The surface this binder covers on its target, a SirA family protein from Micrococcales, is made mostly of helices, with a short loop at one edge. Nonpolar side chains fill its middle, and charged ones, chiefly arginines and a lysine, lie around them. The 91-residue minibinder lays its first two helices across this patch.

Target sequence: MTVDARGLRCPIPVVRLARHVQELAPGDEVVVLASDPAAQWDIPAWARMKGHVCSAAEVTHDPWEVRFVVTVVS

Starting binder: SSDSDEEEDLEFAVEFVKDIIKKSEDNEELAKDLAGMAPSFLALFAYIIKSQPDVFDEEQRKKVKEIYDYLTELFKDDPEFQAFIKEIEEN

Structure prediction before any mutation:
């Protein structure tokens, strides 16, 4: 599953990620894409709050965007 | 994205903030996370309060105002946060 939140200002990327994760089961993975630099803080912070596993930020340029992989934990 | 996505995002954003506030009460790391996330949520909420976008009704805007006021009170003693609040309310 991919949550594509590029073009959305924070906090909307983390909000959409959180909405979609509610439908997932432990062990499921979700890729999240964002283009607002604040997502580098928001997404890992949310994962920490929920006890999910969050990958390191994978940043690419031209255009600038960040990719995370979140693994759902019970 | 549809108008229903915007309504769902707003409703969830309010509940999201309430949830992290509750969890942060006994978790210092989450309290730091809340402090880091709060500016972006406040900017969103201030925009909704100021611009009153048509997609949201009066009850939704009231809920936003309530959580906005709660967050600003929660960080009232943080000078960097208070400077940010003055900026978003004045601009």
């Amino acid at each position: 599953m991919t949550v594509d939140a590029r073009g959305l200002r924070c906090p909307i990327p983390v909000v959409r990620l959180a909405r979609h994760v509610q439908e997932l089961a432990p062990g499921d993975e979700v890729v999240v894409l964002a283009s607002d630099p604040a997502a580098q803080w928001d997404i890992p912070a949310w994962a920490r709050m929920k006890g999910h596993v969050c990958s390191a930020a994978e940043v690419t340029h031209d255009p600038w965007e960040v990719r995370f992989v979140v693994t759902v934990v019970s | 994205s549809s108008d229903s996505d915007e309504e769902e995002d707003l409703e969830f954003a309010v509940e999201f903030v309430k949830d992290i506030i509750k969890k942060s009460e006994d978790n210092e790391e989450l309290a730091k996370d809340l402090a880091g996330m709060a500016p972006s949520f406040l900017a969103l909420f201030a925009y909704i309060i100021k611009s009153q976008p048509d997609v949201f009704d009066e009850e939704q805007r009231k809920k936003v105002k309530e959580i906005y006021d709660y967050l600003t009170e929660l960080f009232k003693d943080d000078p960097e946060f208070q400077a940010f609040i003055k900026e978003i309310e004045e601009n």

All structures and changes in binding here are computed predictions, with nothing measured. Each variant is built on the best design so far, called the reference, and compared with it. Replacements are always in the binder.

Does the S40→N variant show enhanced affinity over the starting design? Yes, the prediction is enhanced. On helix 2, serine rests against the target's loop residues C10 and P11, while asparagine keeps only C10. Its longer amide may suit this edge, though the contacts don't explain the gain. N40 joins the reference.

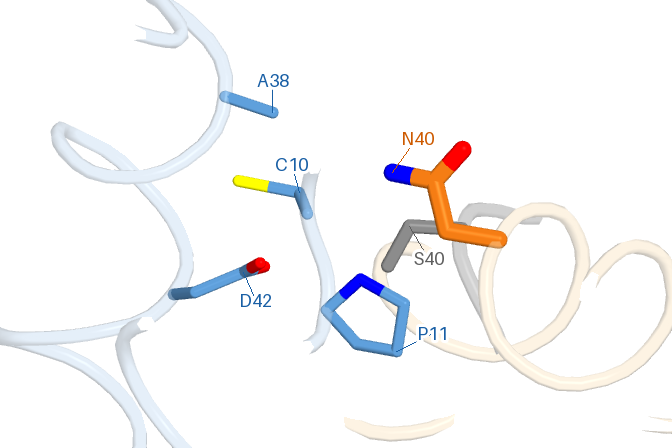
S40→N near the target's C10 and P11, with the old side chain in gray, the new one in orange and target residues in blue. These views use one predicted model apiece and draw its polar contacts as dashes; a bond that most other predictions lack is treated as absent in the text.

Is it fair to say that D33→L with F41→Y outperforms the reference? No, it is predicted to underperform badly, and it finds no reliable placement. Leucine cannot keep D33's salt bridge to the target's R48, and tyrosine adds a hydroxyl where F41 meets the target's nonpolar P11 and V15. Either could be responsible.

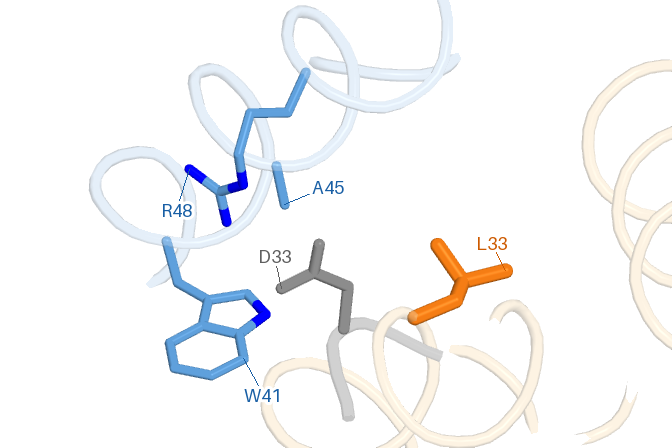
D33→L near the target's W41, A45 and R48, with the variant laid onto the earlier pose.

If the reference acquires A13→L and L30→M, which way does binding move? Downward, in the prediction. M30 touches the target's M49 as leucine did, and L13, on helix 1, reaches the target's P11 as well as V15. But the binder's F16 loses A18 and its F41 loses V15, so the larger residue at 13 may be crowding them.

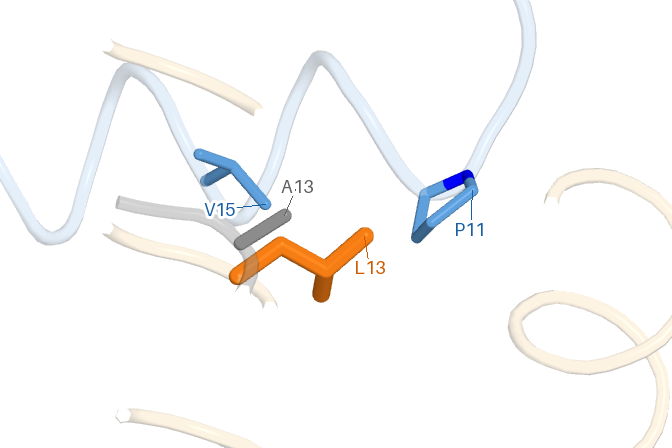
A13→L beside the target's P11 and V15.

How is the favourability of binding affected by D9→N, F16→Y and N40→I? It is predicted to fall sharply, leaving no dependable pose. Asparagine lacks the charge that pairs D9 with the target's R16 and R19. Tyrosine brings a polar group to F16's nonpolar seat among the target's V14, V15, A18 and W46, and isoleucine removes the amide beside C10. Their effects can't be separated.

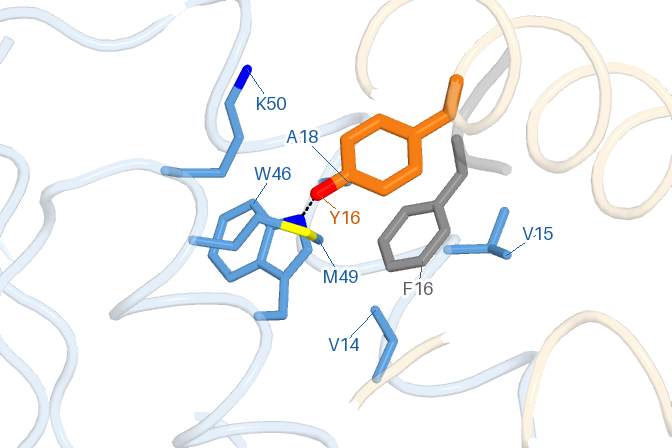
F16→Y among the target's V14, V15, A18 and W46.

Does a variant with D33→V, M37→K and L44→W have enhanced affinity? No, predicted affinity is greatly diminished, and the binder's position becomes uncertain. Valine gives up the salt bridge to the target's R48, lysine puts a charge where M37 lies against D42 and A45, and tryptophan may be too bulky for L44's place by P11.

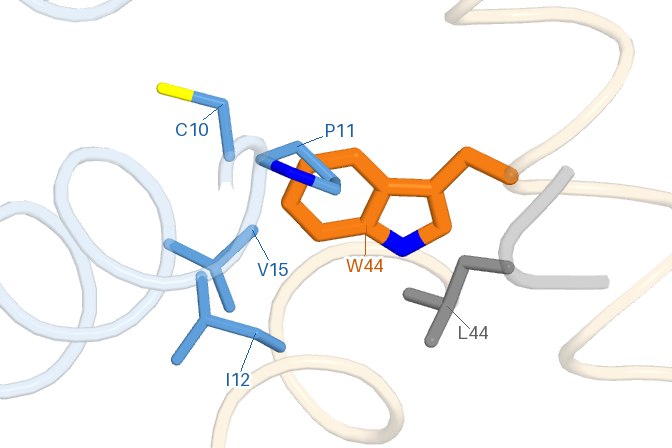
L44→W near the target's C10, P11 and I12, with the variant laid onto the earlier pose.

Would E6→D with D19→L outperform the reference? No, it is expected to underperform. E6 only grazes the target's R16, and the shorter aspartate makes no lasting contact. L19 trades a salt bridge with the target's K50 for contact with M49, while the binder's F12 and A13 slip off V15. The lost charge pair is a plausible cause.

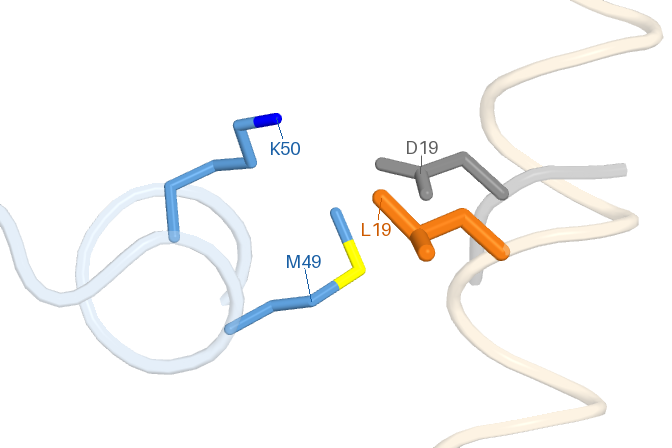
D19→L beside the target's M49 and K50.

Suppose the reference takes on D5→W and N40→I: where does binding go? Far downward, by prediction. Tryptophan leaves the target's R16 and R19 for I12, which the binder's D9 stops touching. I40 meets both C10 and P11, and the binder's E6 picks up a salt bridge to R19, yet these new contacts apparently don't compensate.

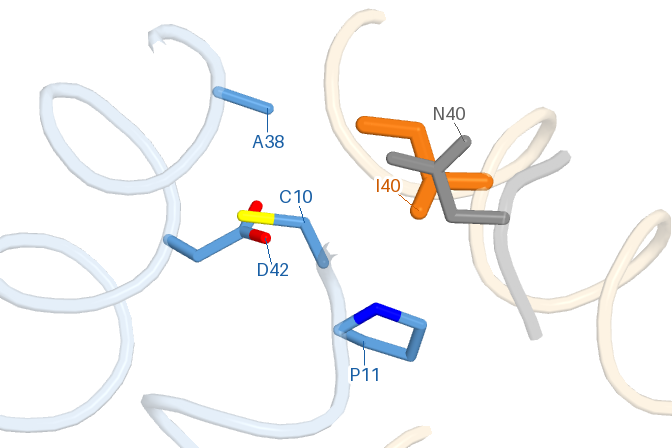
N40→I near the target's C10 and P11.

What do E6→D and D19→A do to the favourability of binding? The computed favourability goes down. Alanine just brushes the target's M49, and the salt bridge to K50 is gone again. That suggests an acid is useful at 19, but E6→D, which loses its light touch on R16, accompanies both this variant and the leucine one and could share the blame.

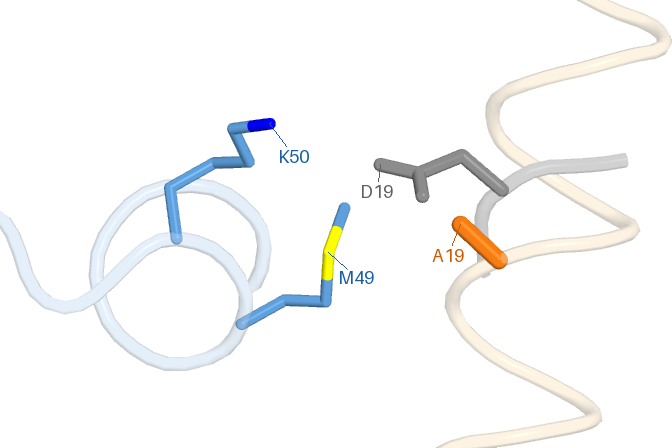
D19→A beside the target's M49 and K50.

Does the F41→H variant show enhanced affinity? No, it is predicted to be much diminished, with no trustworthy pose. This lone replacement is revealing. Phenylalanine covers the target's P11 and V15, and histidine's smaller, polar ring is probably a poor partner for their hydrocarbon surfaces.

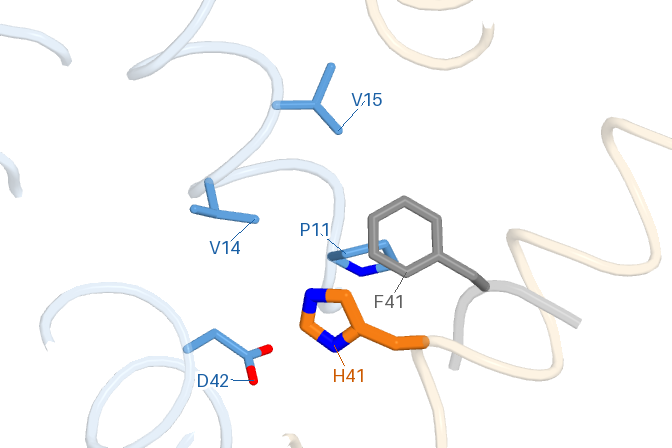
F41→H near the target's P11, V14 and V15.

Can we say that D5→Q outperforms the reference? No, predicted performance is on par. Glutamine stays against the target's R16 but loses the salt bridge to R19. The binder's E8 and D9 also pair with that arginine, which may make D5's charge dispensable. The reference keeps D5.

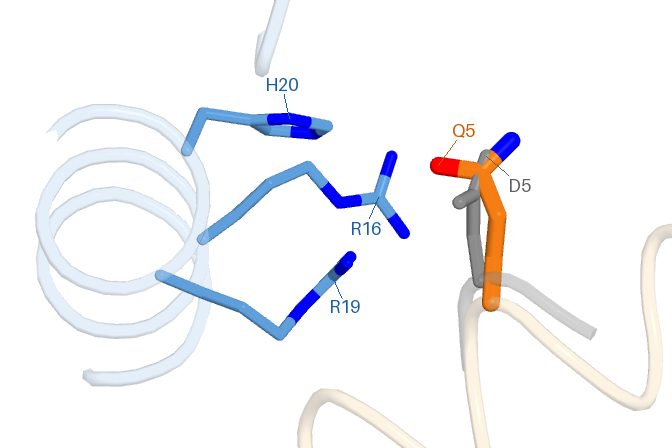
D5→Q near the target's R16, R19 and H20.

With L30→M and K32→I added, which direction does binding move? Steeply downward, the modelling says. The binder shifts on the target, position 30 lets go of the target's M49, and the binder's A13 and F16 lose V15 and A18. Neither lysine nor isoleucine at 32 holds a target contact, so any effect there is presumably indirect.

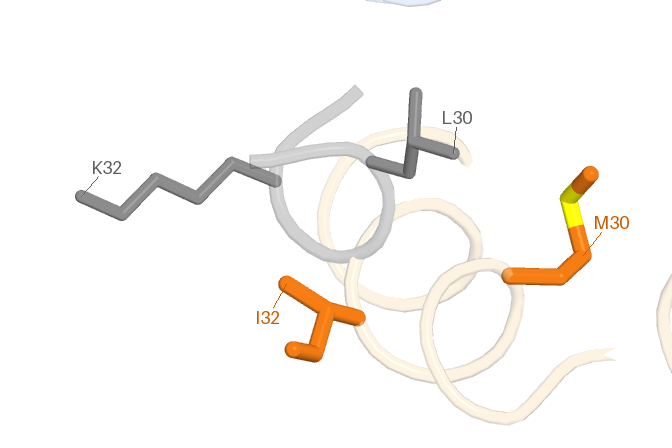
L30→M and K32→I, with the old binder laid onto the new pose and no target residue close enough to draw.

How does binding respond to F16→H and M37→I? Its predicted favourability drops a long way. Histidine keeps the target's W46 but loses V14, V15 and A18. Isoleucine, branched near the backbone, leaves A45 and hardly reaches D42. Both replacements thin the packing at the centre of the interface, the likely reason for the drop.

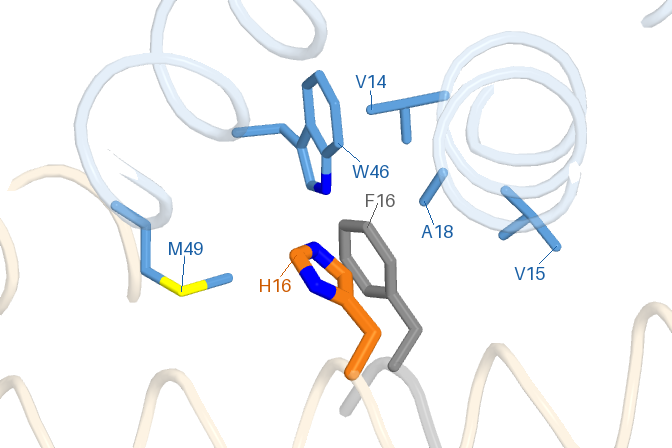
F16→H among the target's V14, V15, A18 and W46.

Is affinity enhanced in a variant with D19→N, I20→V and D33→F? No, it is predicted to be comparable. N19 gives up the target's K50, V20 gives up M49, and F33 gives up the salt bridge to R48. However, the new ring spreads over the target's W41, A45, W46 and M49, perhaps repaying those losses. The reference is unchanged.

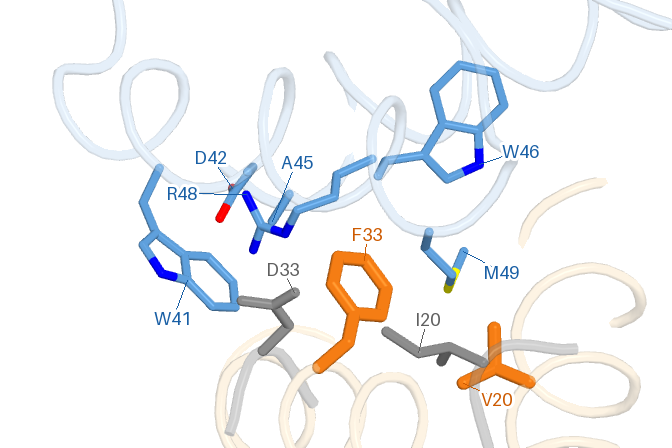
D33→F and I20→V near the target's W41, A45, W46 and M49.

Is it fair to say that I20→E with K23→E outperforms the reference? No, it falls far short in the prediction and has no convincing placement. An acid at 23 might complement the target's K50, but both original side chains lean on the target's M49. Surrounding that methionine with carboxylates is probably costly.

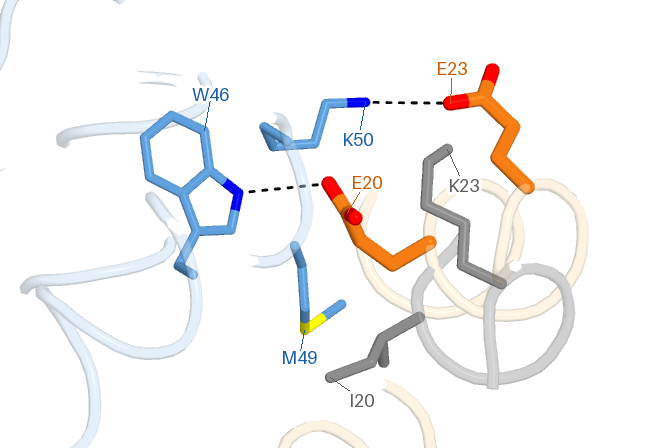
I20→E and K23→E near the target's W46, M49 and K50.

If the reference gains E8→M and F41→L, which way does binding go? Most likely far downward, with no well-defined pose predicted. Methionine cannot keep E8's salt bridge to the target's R19. Leucine is nonpolar but lacks F41's broad face for P11 and V15, so shape may matter there too, though this pair doesn't isolate it.

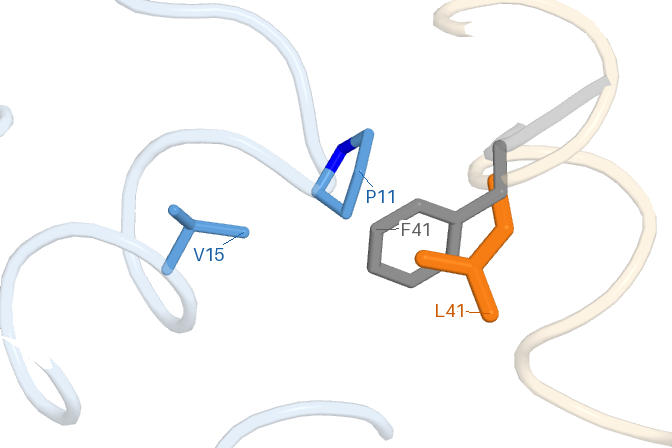
F41→L beside the target's P11 and V15.

How is favourability affected by D19→E and K23→M? It is predicted to go up. Glutamate preserves the salt bridge to the target's K50. Methionine keeps the contact with M49 while removing a positive charge that sat close to K50, plausibly easing repulsion. The binder's M37 also reaches W46. Both replacements enter the reference, with the credit undivided.

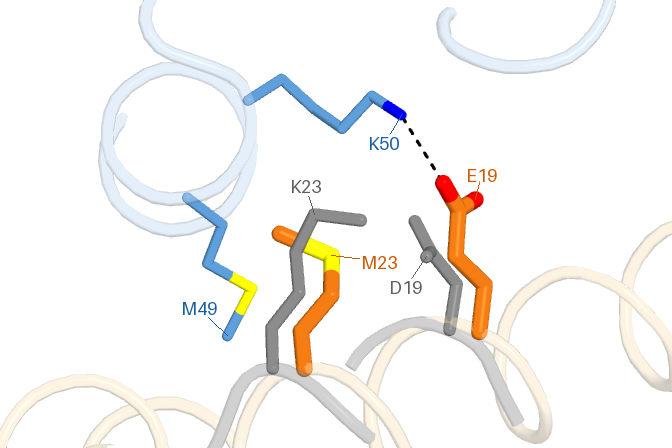
K23→M and D19→E beside the target's M49 and K50.

Does D5→Q enhance affinity over this updated reference? No, the computed affinity is comparable. Glutamine again keeps the target's R16 and drops the salt bridge to R19. The binder's M37 also loses A45, W46 and M49, at no evident net cost. D5 stays.

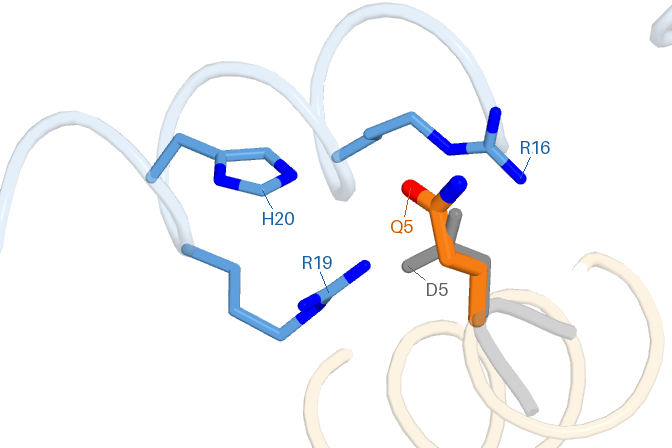
D5→Q near the target's R16, R19 and H20.

Would F16→M, D33→E and L44→I together outperform the reference? No, they are predicted to underperform by a wide margin. M16 holds the target's V15 and A18 but loses V14 and W46. E33 only skims R48, and I44 keeps P11 without I12. Each replacement preserves the general chemistry, which suggests that fit matters as well.

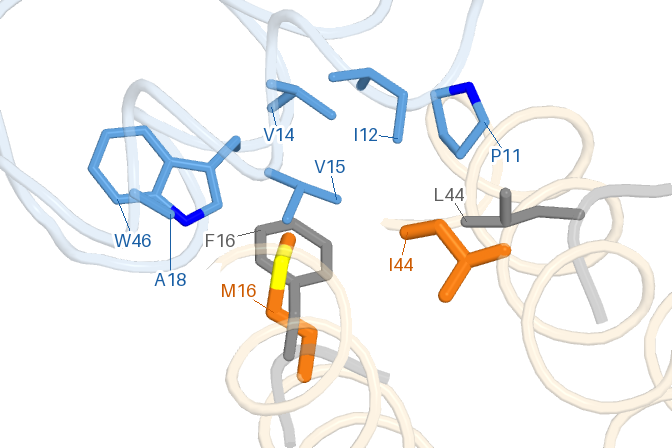
F16→M and L44→I near the target's P11, I12, V14, V15, A18 and W46.

If the reference acquires L30→K, G36→I and M37→L, where does binding move? Upward, according to the prediction. K30 still lies against the target's M49 and adds a hydrogen bond to its backbone. I36 covers W41 and A45, where glycine scarcely met W41. L37 retains D42, A45 and W46, though not M49. The added packing and hydrogen bond are plausible contributors, and all three replacements are kept.

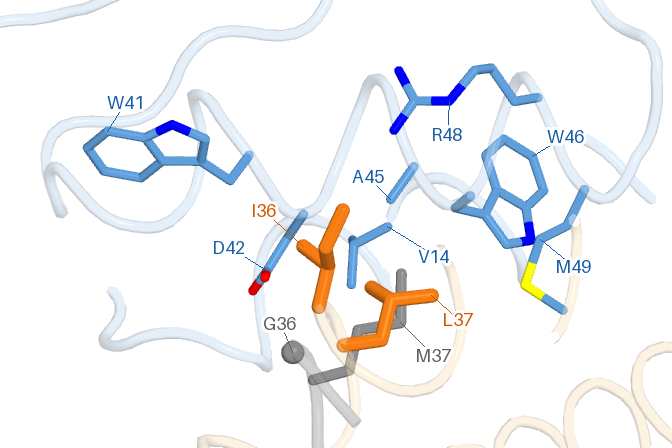
M37→L and G36→I near the target's W41, D42, A45 and W46.

That variant is the best overall, carrying D19→E, K23→M, L30→K, G36→I, M37→L and S40→N. It is predicted to bind far better than the start, with a confidently modelled interface.

Final binder: SSDSDEEEDLEFAVEFVKEIIKMSEDNEEKAKDLAILAPNFLALFAYIIKSQPDVFDEEQRKKVKEIYDYLTELFKDDPEFQAFIKEIEEN

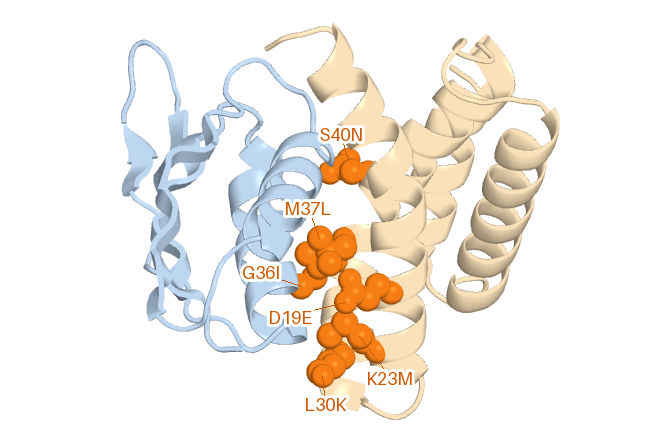
The final complex, with the target in pale blue, the binder in pale orange and side chains that differ from the start as orange spheres.

So what does this target want? The predictions favor a nonpolar centre, with the binder's F12, F16 and F41 over the target's stretch from P11 to R19 and its W46. The evidence is clearest for F41, the only one of these replaced alone. Around them, the best design keeps a small A13, sets I20 and M23 against the target's M49, and uses I36 and L37 to cover W41, A45 and W46. At the target's C10 and P11 loop, asparagine beats serine at 40, with L44 alongside.

Around the rim, the predictions favor acids facing the target's bases: E8 and D9 for R19 and R16, E19 for K50, and D33 for R48. D5's charge appears optional, and phenylalanine may be a workable alternative at 33. Lysine at 30 can reach the target's backbone at M49. The things to avoid, judging mostly from combined replacements, are polar or smaller side chains at 16 and 41, acids crowded against M49, and a positive charge next to K50.